Side-chain changes in an antibody Fv modelled against an ArsR family regulator

The target is a bacterial transcriptional regulator of the ArsR family. Its sequence is: MRDLVNVFKALADSMRLRILKMLEKKRMCVCELTAVLKIKQSSVSHHLKILKDAGLVNDVRDGLWIDYELAREKYNDYAPGLLKELNSWLKDDAKIVKDIKMAKKVDRKDICNS

The site is largely helical, drawing on the N-terminal stretch from Met1 to Arg18 and a later stretch from Asp77 to Ile96. The binder is an antibody Fv with this starting sequence: VH: QVQLVQSGAEVKKPGSSVKVSCKASGGFSILSNISWVRQAPGQGLEWMGWIFPVYGDSNYAQKFQGRVIITADESSNTAYMELNSLKSEDTAVYYCAKQEFMLDSESISLFPTGFGIWGQGTMVTVSS VL: DIVLTQTPLSLPVSLGDQASISCRSSQSLLDSDGNTYLHWYLQKPGQSPKLLIYKISNRASGVPDRFSGSGSGTDFTLKISRVEAEDLGVYFCSQSDILLWTTFGAGTKLELK

Structure prediction before any mutation:
Amino acid sequence: MRDLVNVFKALADSMRLRILKMLEKKRMCVCELTAVLKIKQSSVSHHLKILKDAGLVNDVRDGLWIDYELAREKYNDYAPGLLKELNSWLKDDAKIVKDIKMAKKVDRKDICNS
Amino acid sequence: QVQLVQSGAEVKKPGSSVKVSCKASGGFSILSNISWVRQAPGQGLEWMGWIFPVYGDSNYAQKFQGRVIITADESSNTAYMELNSLKSEDTAVYYCAKQEFMLDSESISLFPTGFGIWGQGTMVTVSS
Amino acid sequence: DIVLTQTPLSLPVSLGDQASISCRSSQSLLDSDGNTYLHWYLQKPGQSPKLLIYKISNRASGVPDRFSGSGSGTDFTLKISRVEAEDLGVYFCSQSDILLWTTFGAGTKLELK
């Protein structure tokens, strides 16, 4: 019951839906997501924690980078079905289309100093 | 479009149980629930609980906890509400109603709507 | 527990009148997502309730534009600009959250004088 609530609550936020739609296209780190969303990096990290706790995203290590991707493994009974539905959501939304375009252009080597 | 069709009226004795069915034309969606709402004669609306049929999860209002069982059979597109230990104050029309989560393109969020589709209601009369 | 108080409980009107129905909640209905899940229903005699307005002010599909909703926080209003015969019945406000815990107001009966 709490897992069902947490998954739906995770989807009830514009920043988190924007993150999920970008991650459908490629793995992204916090810095790259921040560059597209143009909010504080600490806020992006907070959103990613909510998404991870809901079983909607995984973190993946790539050397010294931590990337995020849509969850591939069943973390709970609720997230997999909603991730499958995500593909049809907001395809023609102007903000989502712009986010995806910007996500394809950002490169961690250019904008993310470690 | 989507319709909810309920089983017929019932007359019951105190202490017995009733099970009302609610068939959803078009089936169940992962983004929707079936709620049960009752209305005693001349009274307002009282929410009893919900089920997400695709997940099989249900939740009950505290007043009905322990007396109500809400179930669904996805293969027959039918939800059920069973109310046990009936009393005369349980005399009411029992409705099933569908609530969906929708995507709002302006706010870019998934939000619950109100009850957009209602069954026709099932009168349950509890009398000795 | 959130209590919704509707006023008036009975509202006599003539056809063509403007009608205004109030719903007041015992606490703010502003959800953490910035939305307010305050809805309005009409129940005509012998019929099931029908959704009119969702999230304060959004008309459901097929609802005429003579119906409008407004309000914030704890105070909400449904207005009918010109009452027609088909608008007679009992109006309920409701609130719910993302967990779908739902409460209803007691209802306002819109009836002819």

Heavy- and light-chain residues carry the prefixes H: and L:, target residues carry none, and numbering is sequential along each chain. All structures and binding outcomes are computed predictions, with no affinity measurements behind them. Each variant is made from, and compared with, the best design so far, called the template.

H:L110S replaces a CDR-H3 leucine that packs against Phe8 and Leu11 and shares a backbone hydrogen bond with Leu11. Modelled in complex with the target, this variant is seemingly a weaker binder, and its placement is uncertain. Serine could keep the backbone bond, so the likelier cause is lost hydrophobic packing.

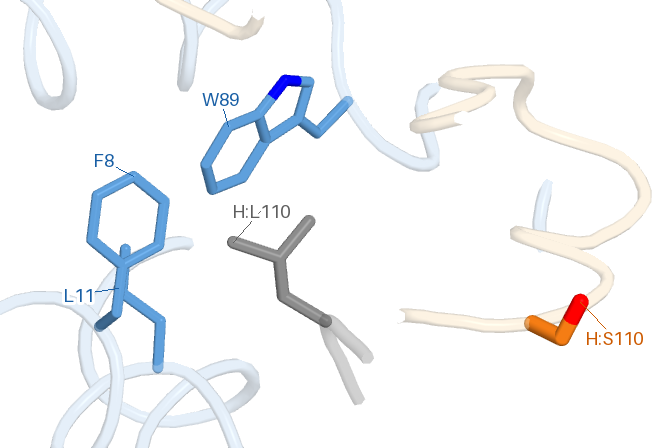
H:L110S, laid onto the template's pose, near Phe8, Leu11 and Trp89, with the old side chain gray, the new one orange and target residues blue. Dashes in these pictures mark polar contacts in a single prediction; the description keeps to bonds found in a majority of the models.

H:Y55W enlarges a CDR-H2 tyrosine that lies against Leu4 and Tyr78 and hydrogen-bonds to the Tyr78 backbone. The change is predicted to weaken the interaction. No reliable pose emerges, but the bulkier ring, which lacks a hydroxyl, may fit poorly here.

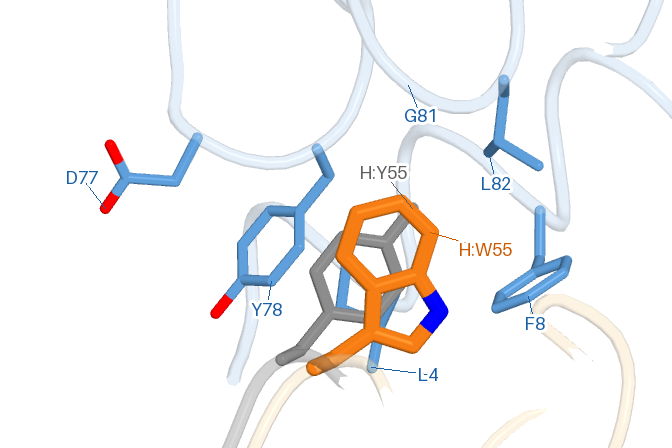
H:Y55W with Leu4, Phe8, Tyr78 and nearby target residues.

H:D57S and H:S107Q are made together. H:Asp57 touches Met1 and Tyr78 and hydrogen-bonds to the latter, while H:Ser107 only grazes Ser14. With both changes, predicted affinity is roughly preserved, and the template stays. H:Ser57 keeps only the Tyr78 packing and H:Gln107 remains marginal, suggesting that the aspartate's hydrogen bond is dispensable.

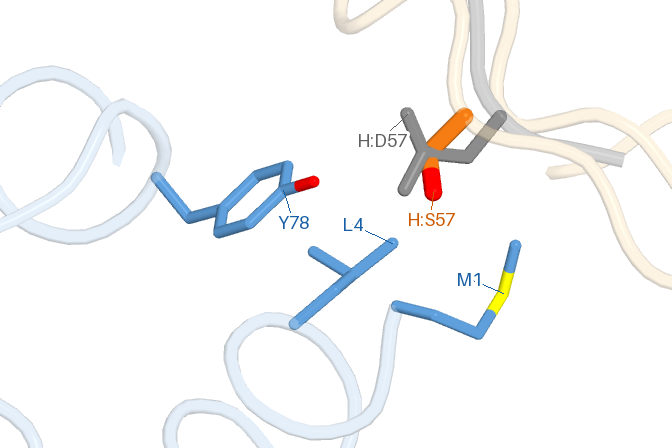
H:D57S with Met1, Leu4 and Tyr78.

H:F52S removes a CDR-H2 ring that rests on Leu4 and Phe8. The expectation is that binding weakens greatly. The complex cannot be modelled with confidence, plausibly because a small polar residue leaves this nonpolar patch uncovered.

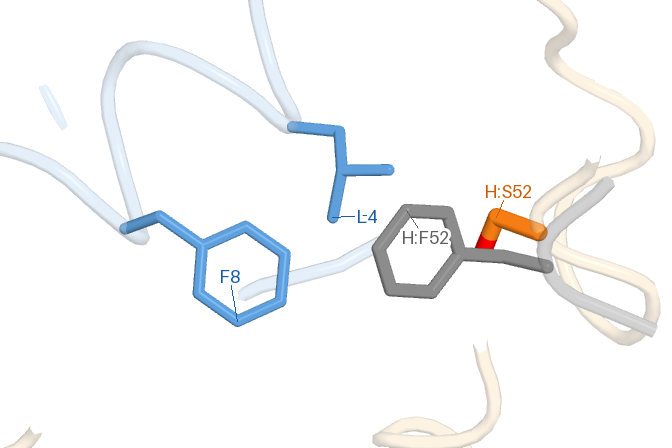
H:F52S with Leu4 and Phe8.

H:Y55I and H:F101D replace the tyrosine against Leu4 and Tyr78 and a CDR-H3 phenylalanine against Phe8. The modelled variant appears to be a much weaker binder, with no dependable pose. Two aromatic contacts are removed at once, and this variant alone cannot divide the cost between them.

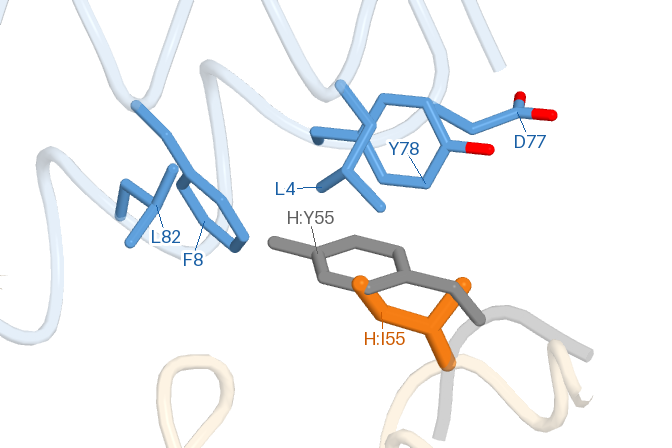
H:Y55I with Leu4, Phe8, Tyr78 and nearby target residues.

H:Y55L alters the same tyrosine, while H:L103Y replaces a CDR-H3 leucine that packs against Trp89. The pair is predicted to weaken the interaction sharply. The binding geometry is unresolved; loss of the tyrosine's ring and hydroxyl, crowding near Trp89, or both could be responsible.

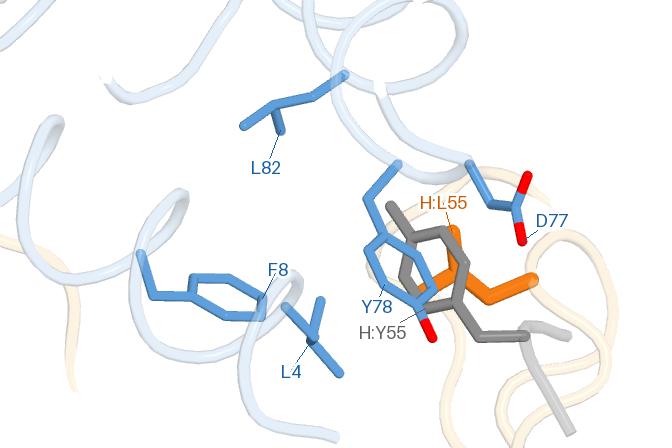
H:Y55L with Leu4, Phe8, Tyr78 and nearby target residues.

H:S109N and H:L110V change adjacent residues, the serine touching Ala12 and Asp13 and the leucine touching Phe8 and Leu11. Where both are made, computed affinity slips, and the pose is uncertain. Valine may be too short to reach the leucine's partners, or asparagine too large for the serine's place.

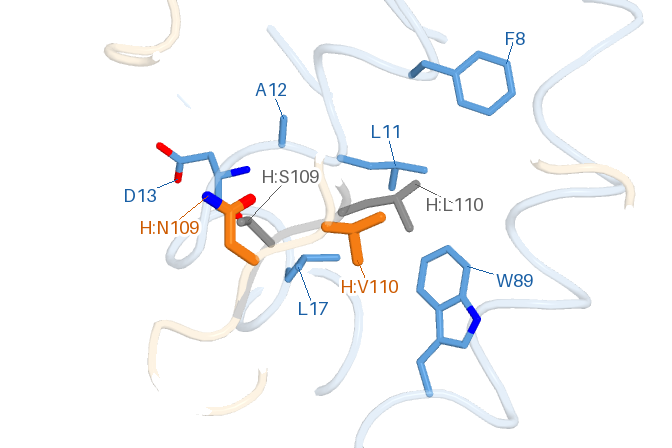
H:S109N and H:L110V with Phe8, Leu11, Ala12, Asp13, Leu17 and Trp89.

H:F101D alone replaces the CDR-H3 ring that contacts Phe8. Binding is expected to weaken. The model gives no trustworthy placement, but a carboxylate is probably a poor neighbour for this aromatic surface. The loss is smaller than when H:Y55I accompanies it, implying that the isoleucine carries its own cost.

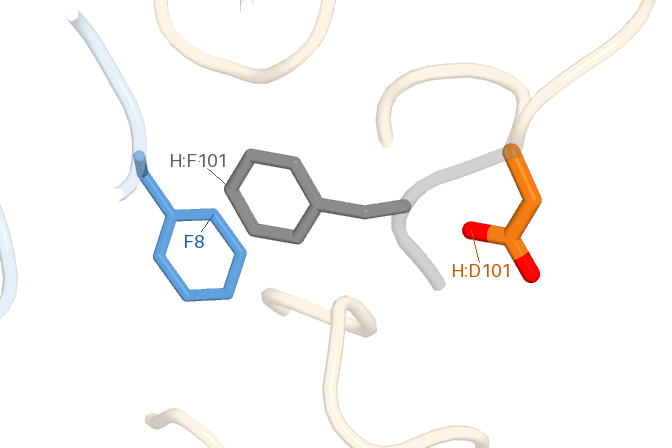
H:F101D with Phe8.

H:L31E and H:Y55R put charges in place of a CDR-H1 leucine against Phe8 and Trp89 and the tyrosine against Leu4 and Tyr78. In the model, this variant is seemingly a far weaker binder and lacks a well-defined pose. Burying either charge against nonpolar side chains is likely to be costly.

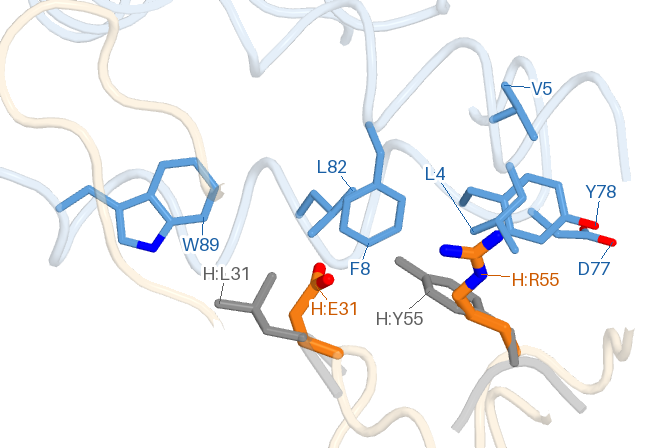
H:L31E and H:Y55R, laid onto the template's pose, with Leu4, Phe8, Tyr78, Trp89 and nearby target residues.

H:L103V shortens the leucine that packs against Trp89. The change is predicted to strengthen the interaction greatly, and this variant becomes the template. H:Val103 touches both Trp89 and Leu90. Elsewhere, H:Asp57 gains Leu4 packing and a hydrogen bond to the Met1 backbone, H:Asn59 reaches Met1, and H:Tyr55 loses its hydrogen bond to Tyr78. The compact side chain may let the whole Fv settle more closely.

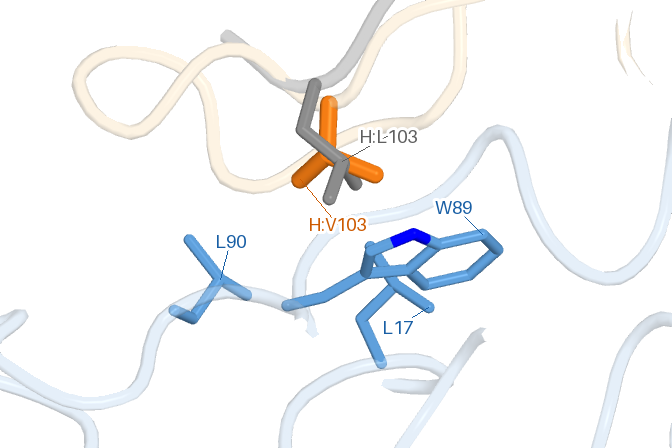
H:L103V with Leu17, Trp89 and Leu90.

H:I30H and L:D33M replace a CDR-H1 isoleucine lying on Gly81, Leu82 and Glu85 and a CDR-L1 aspartate that just brushes Ala12. With these changes, predicted affinity falls. H:His30 keeps only Gly81, and H:Asp57 loses its bond to Met1. L:Met33 packs against Ala12, H:Leu31 reaches Leu82 and L:Ile98 reaches Phe8, but these gains apparently fail to compensate.

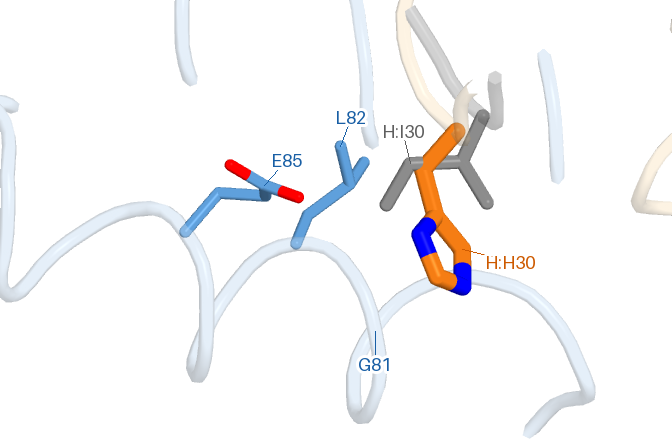
H:I30H with Gly81, Leu82 and Glu85.

H:V103I and H:I108F enlarge two CDR-H3 residues. The valine touches Trp89 and Leu90; the isoleucine touches Ser14, Leu17 and Lys95 and shares a backbone hydrogen bond with Ser14. The expectation is weaker binding. H:Ile103 adds Leu17, while H:Phe108 keeps its Ser14 and Lys95 contacts and trades Leu17 for Leu90, Asp93 and Ile96. H:Tyr55 regains its hydrogen bond, and H:Asn59 leaves Met1. These contacts do not explain the loss, although the added bulk may strain the loop.

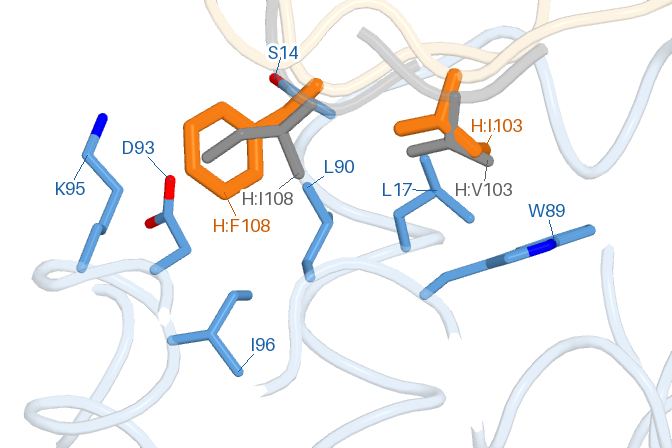
H:V103I and H:I108F with Ser14, Leu17, Trp89, Leu90, Asp93, Lys95 and Ile96.

H:F52N, H:L110M and L:S32A are combined. H:Phe52 covers Leu4 and Phe8, H:Leu110 now packs against Phe8, Leu11 and Trp89, and L:Ser32 has no stable contact. The modelled variant appears to bind far more weakly and cannot be placed reliably. Losing the ring at H:52 is a plausible cause, given the H:F52S result, but the other changes may contribute.

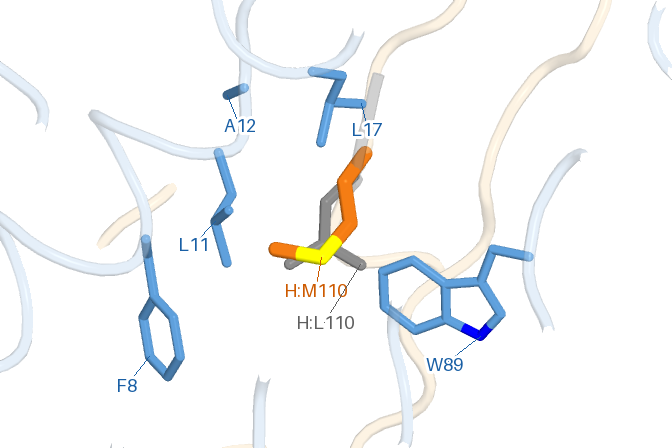
H:L110M with Phe8, Leu11, Ala12, Leu17 and Trp89.

L:I98F and L:L100E alter CDR-L3, where the isoleucine touches Lys9 and the leucine makes no lasting contact. The pair is predicted to strengthen the interaction and is carried forward. L:Phe98 spans Phe8, Lys9 and Ala12, L:Glu100 forms a salt bridge with Arg2, and H:Tyr55 gains Phe8. Broader packing and complementary charge could each account for the gain.

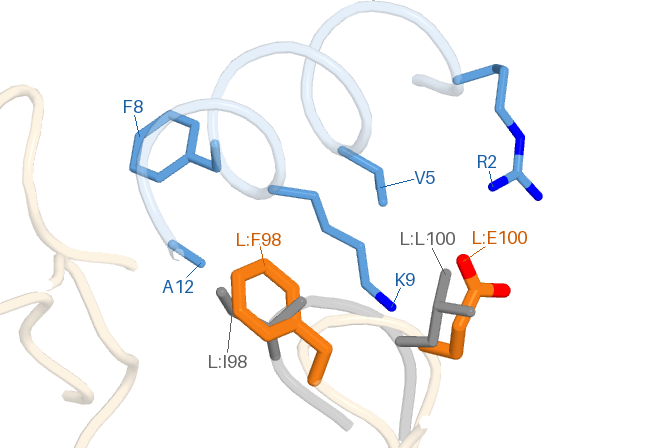
L:I98F and L:L100E with Arg2, Val5, Phe8, Lys9 and Ala12.

H:S32Q, L:D33K and L:S96D change three residues with no steady target contact in the template. Where all three are made, computed affinity climbs, and the changes are kept. Only L:Lys33 reaches the target, packing against Asp13 but also approaching the like charge of Arg16. H:Trp50 gains Val5, H:Asp57 packs against Met1, and H:Tyr55 exchanges its Phe8 contact for the Tyr78 backbone bond. The lysine may suit acidic Asp13, or the effect may be indirect; the contacts leave this open.

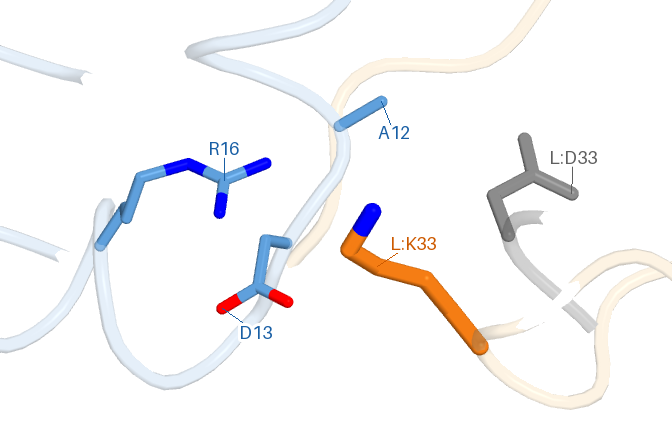
L:D33K with Ala12, Asp13 and Arg16.

The best design overall carries H:S32Q, H:L103V, L:D33K, L:S96D, L:I98F and L:L100E. It has a confidently modelled interface and is predicted to bind far better than the starting Fv. Its sequence is: VH: QVQLVQSGAEVKKPGSSVKVSCKASGGFSILQNISWVRQAPGQGLEWMGWIFPVYGDSNYAQKFQGRVIITADESSNTAYMELNSLKSEDTAVYYCAKQEFMVDSESISLFPTGFGIWGQGTMVTVSS VL: DIVLTQTPLSLPVSLGDQASISCRSSQSLLDSKGNTYLHWYLQKPGQSPKLLIYKISNRASGVPDRFSGSGSGTDFTLKISRVEAEDLGVYFCSQDDFLEWTTFGAGTKLELK

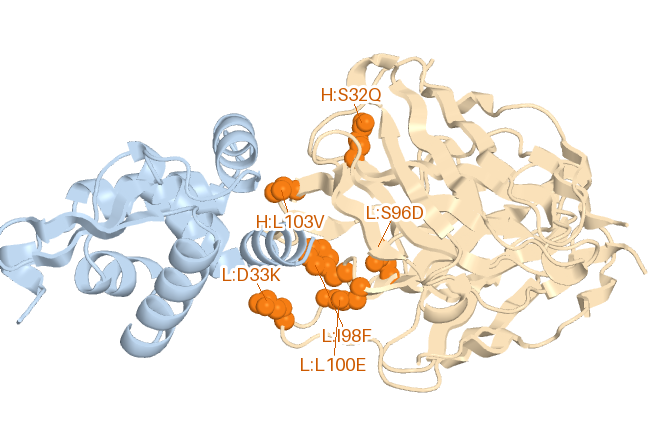
The whole final complex, with the target pale blue, the binder pale orange and side chains that differ from the start shown as orange spheres.

The predictions favor a hydrophobic core around target Leu4, Phe8, Leu11 and Trp89. This means phenylalanine at H:52 and H:101, tyrosine at H:55 beside Tyr78, leucine at H:110, and compact valine at H:103 against Trp89 and Leu90. Aliphatic side chains at H:30, H:31 and H:108 also appear worth keeping, although they are changed only in combination. CDR-H3 adds backbone hydrogen bonds to Leu11 and Ser14, while H:57 and H:107 seem more tolerant.

On the light chain, the predictions favor an aromatic at L:98 together with an acid at L:100, which pairs with Arg2 and Lys9 in the best design. Lysine at L:33 is supported only as part of its group of three changes. They disfavor small polar or charged residues in the core, the tested replacements for H:Tyr55, and enlarging H:103 and H:108 together, even though that adds contacts.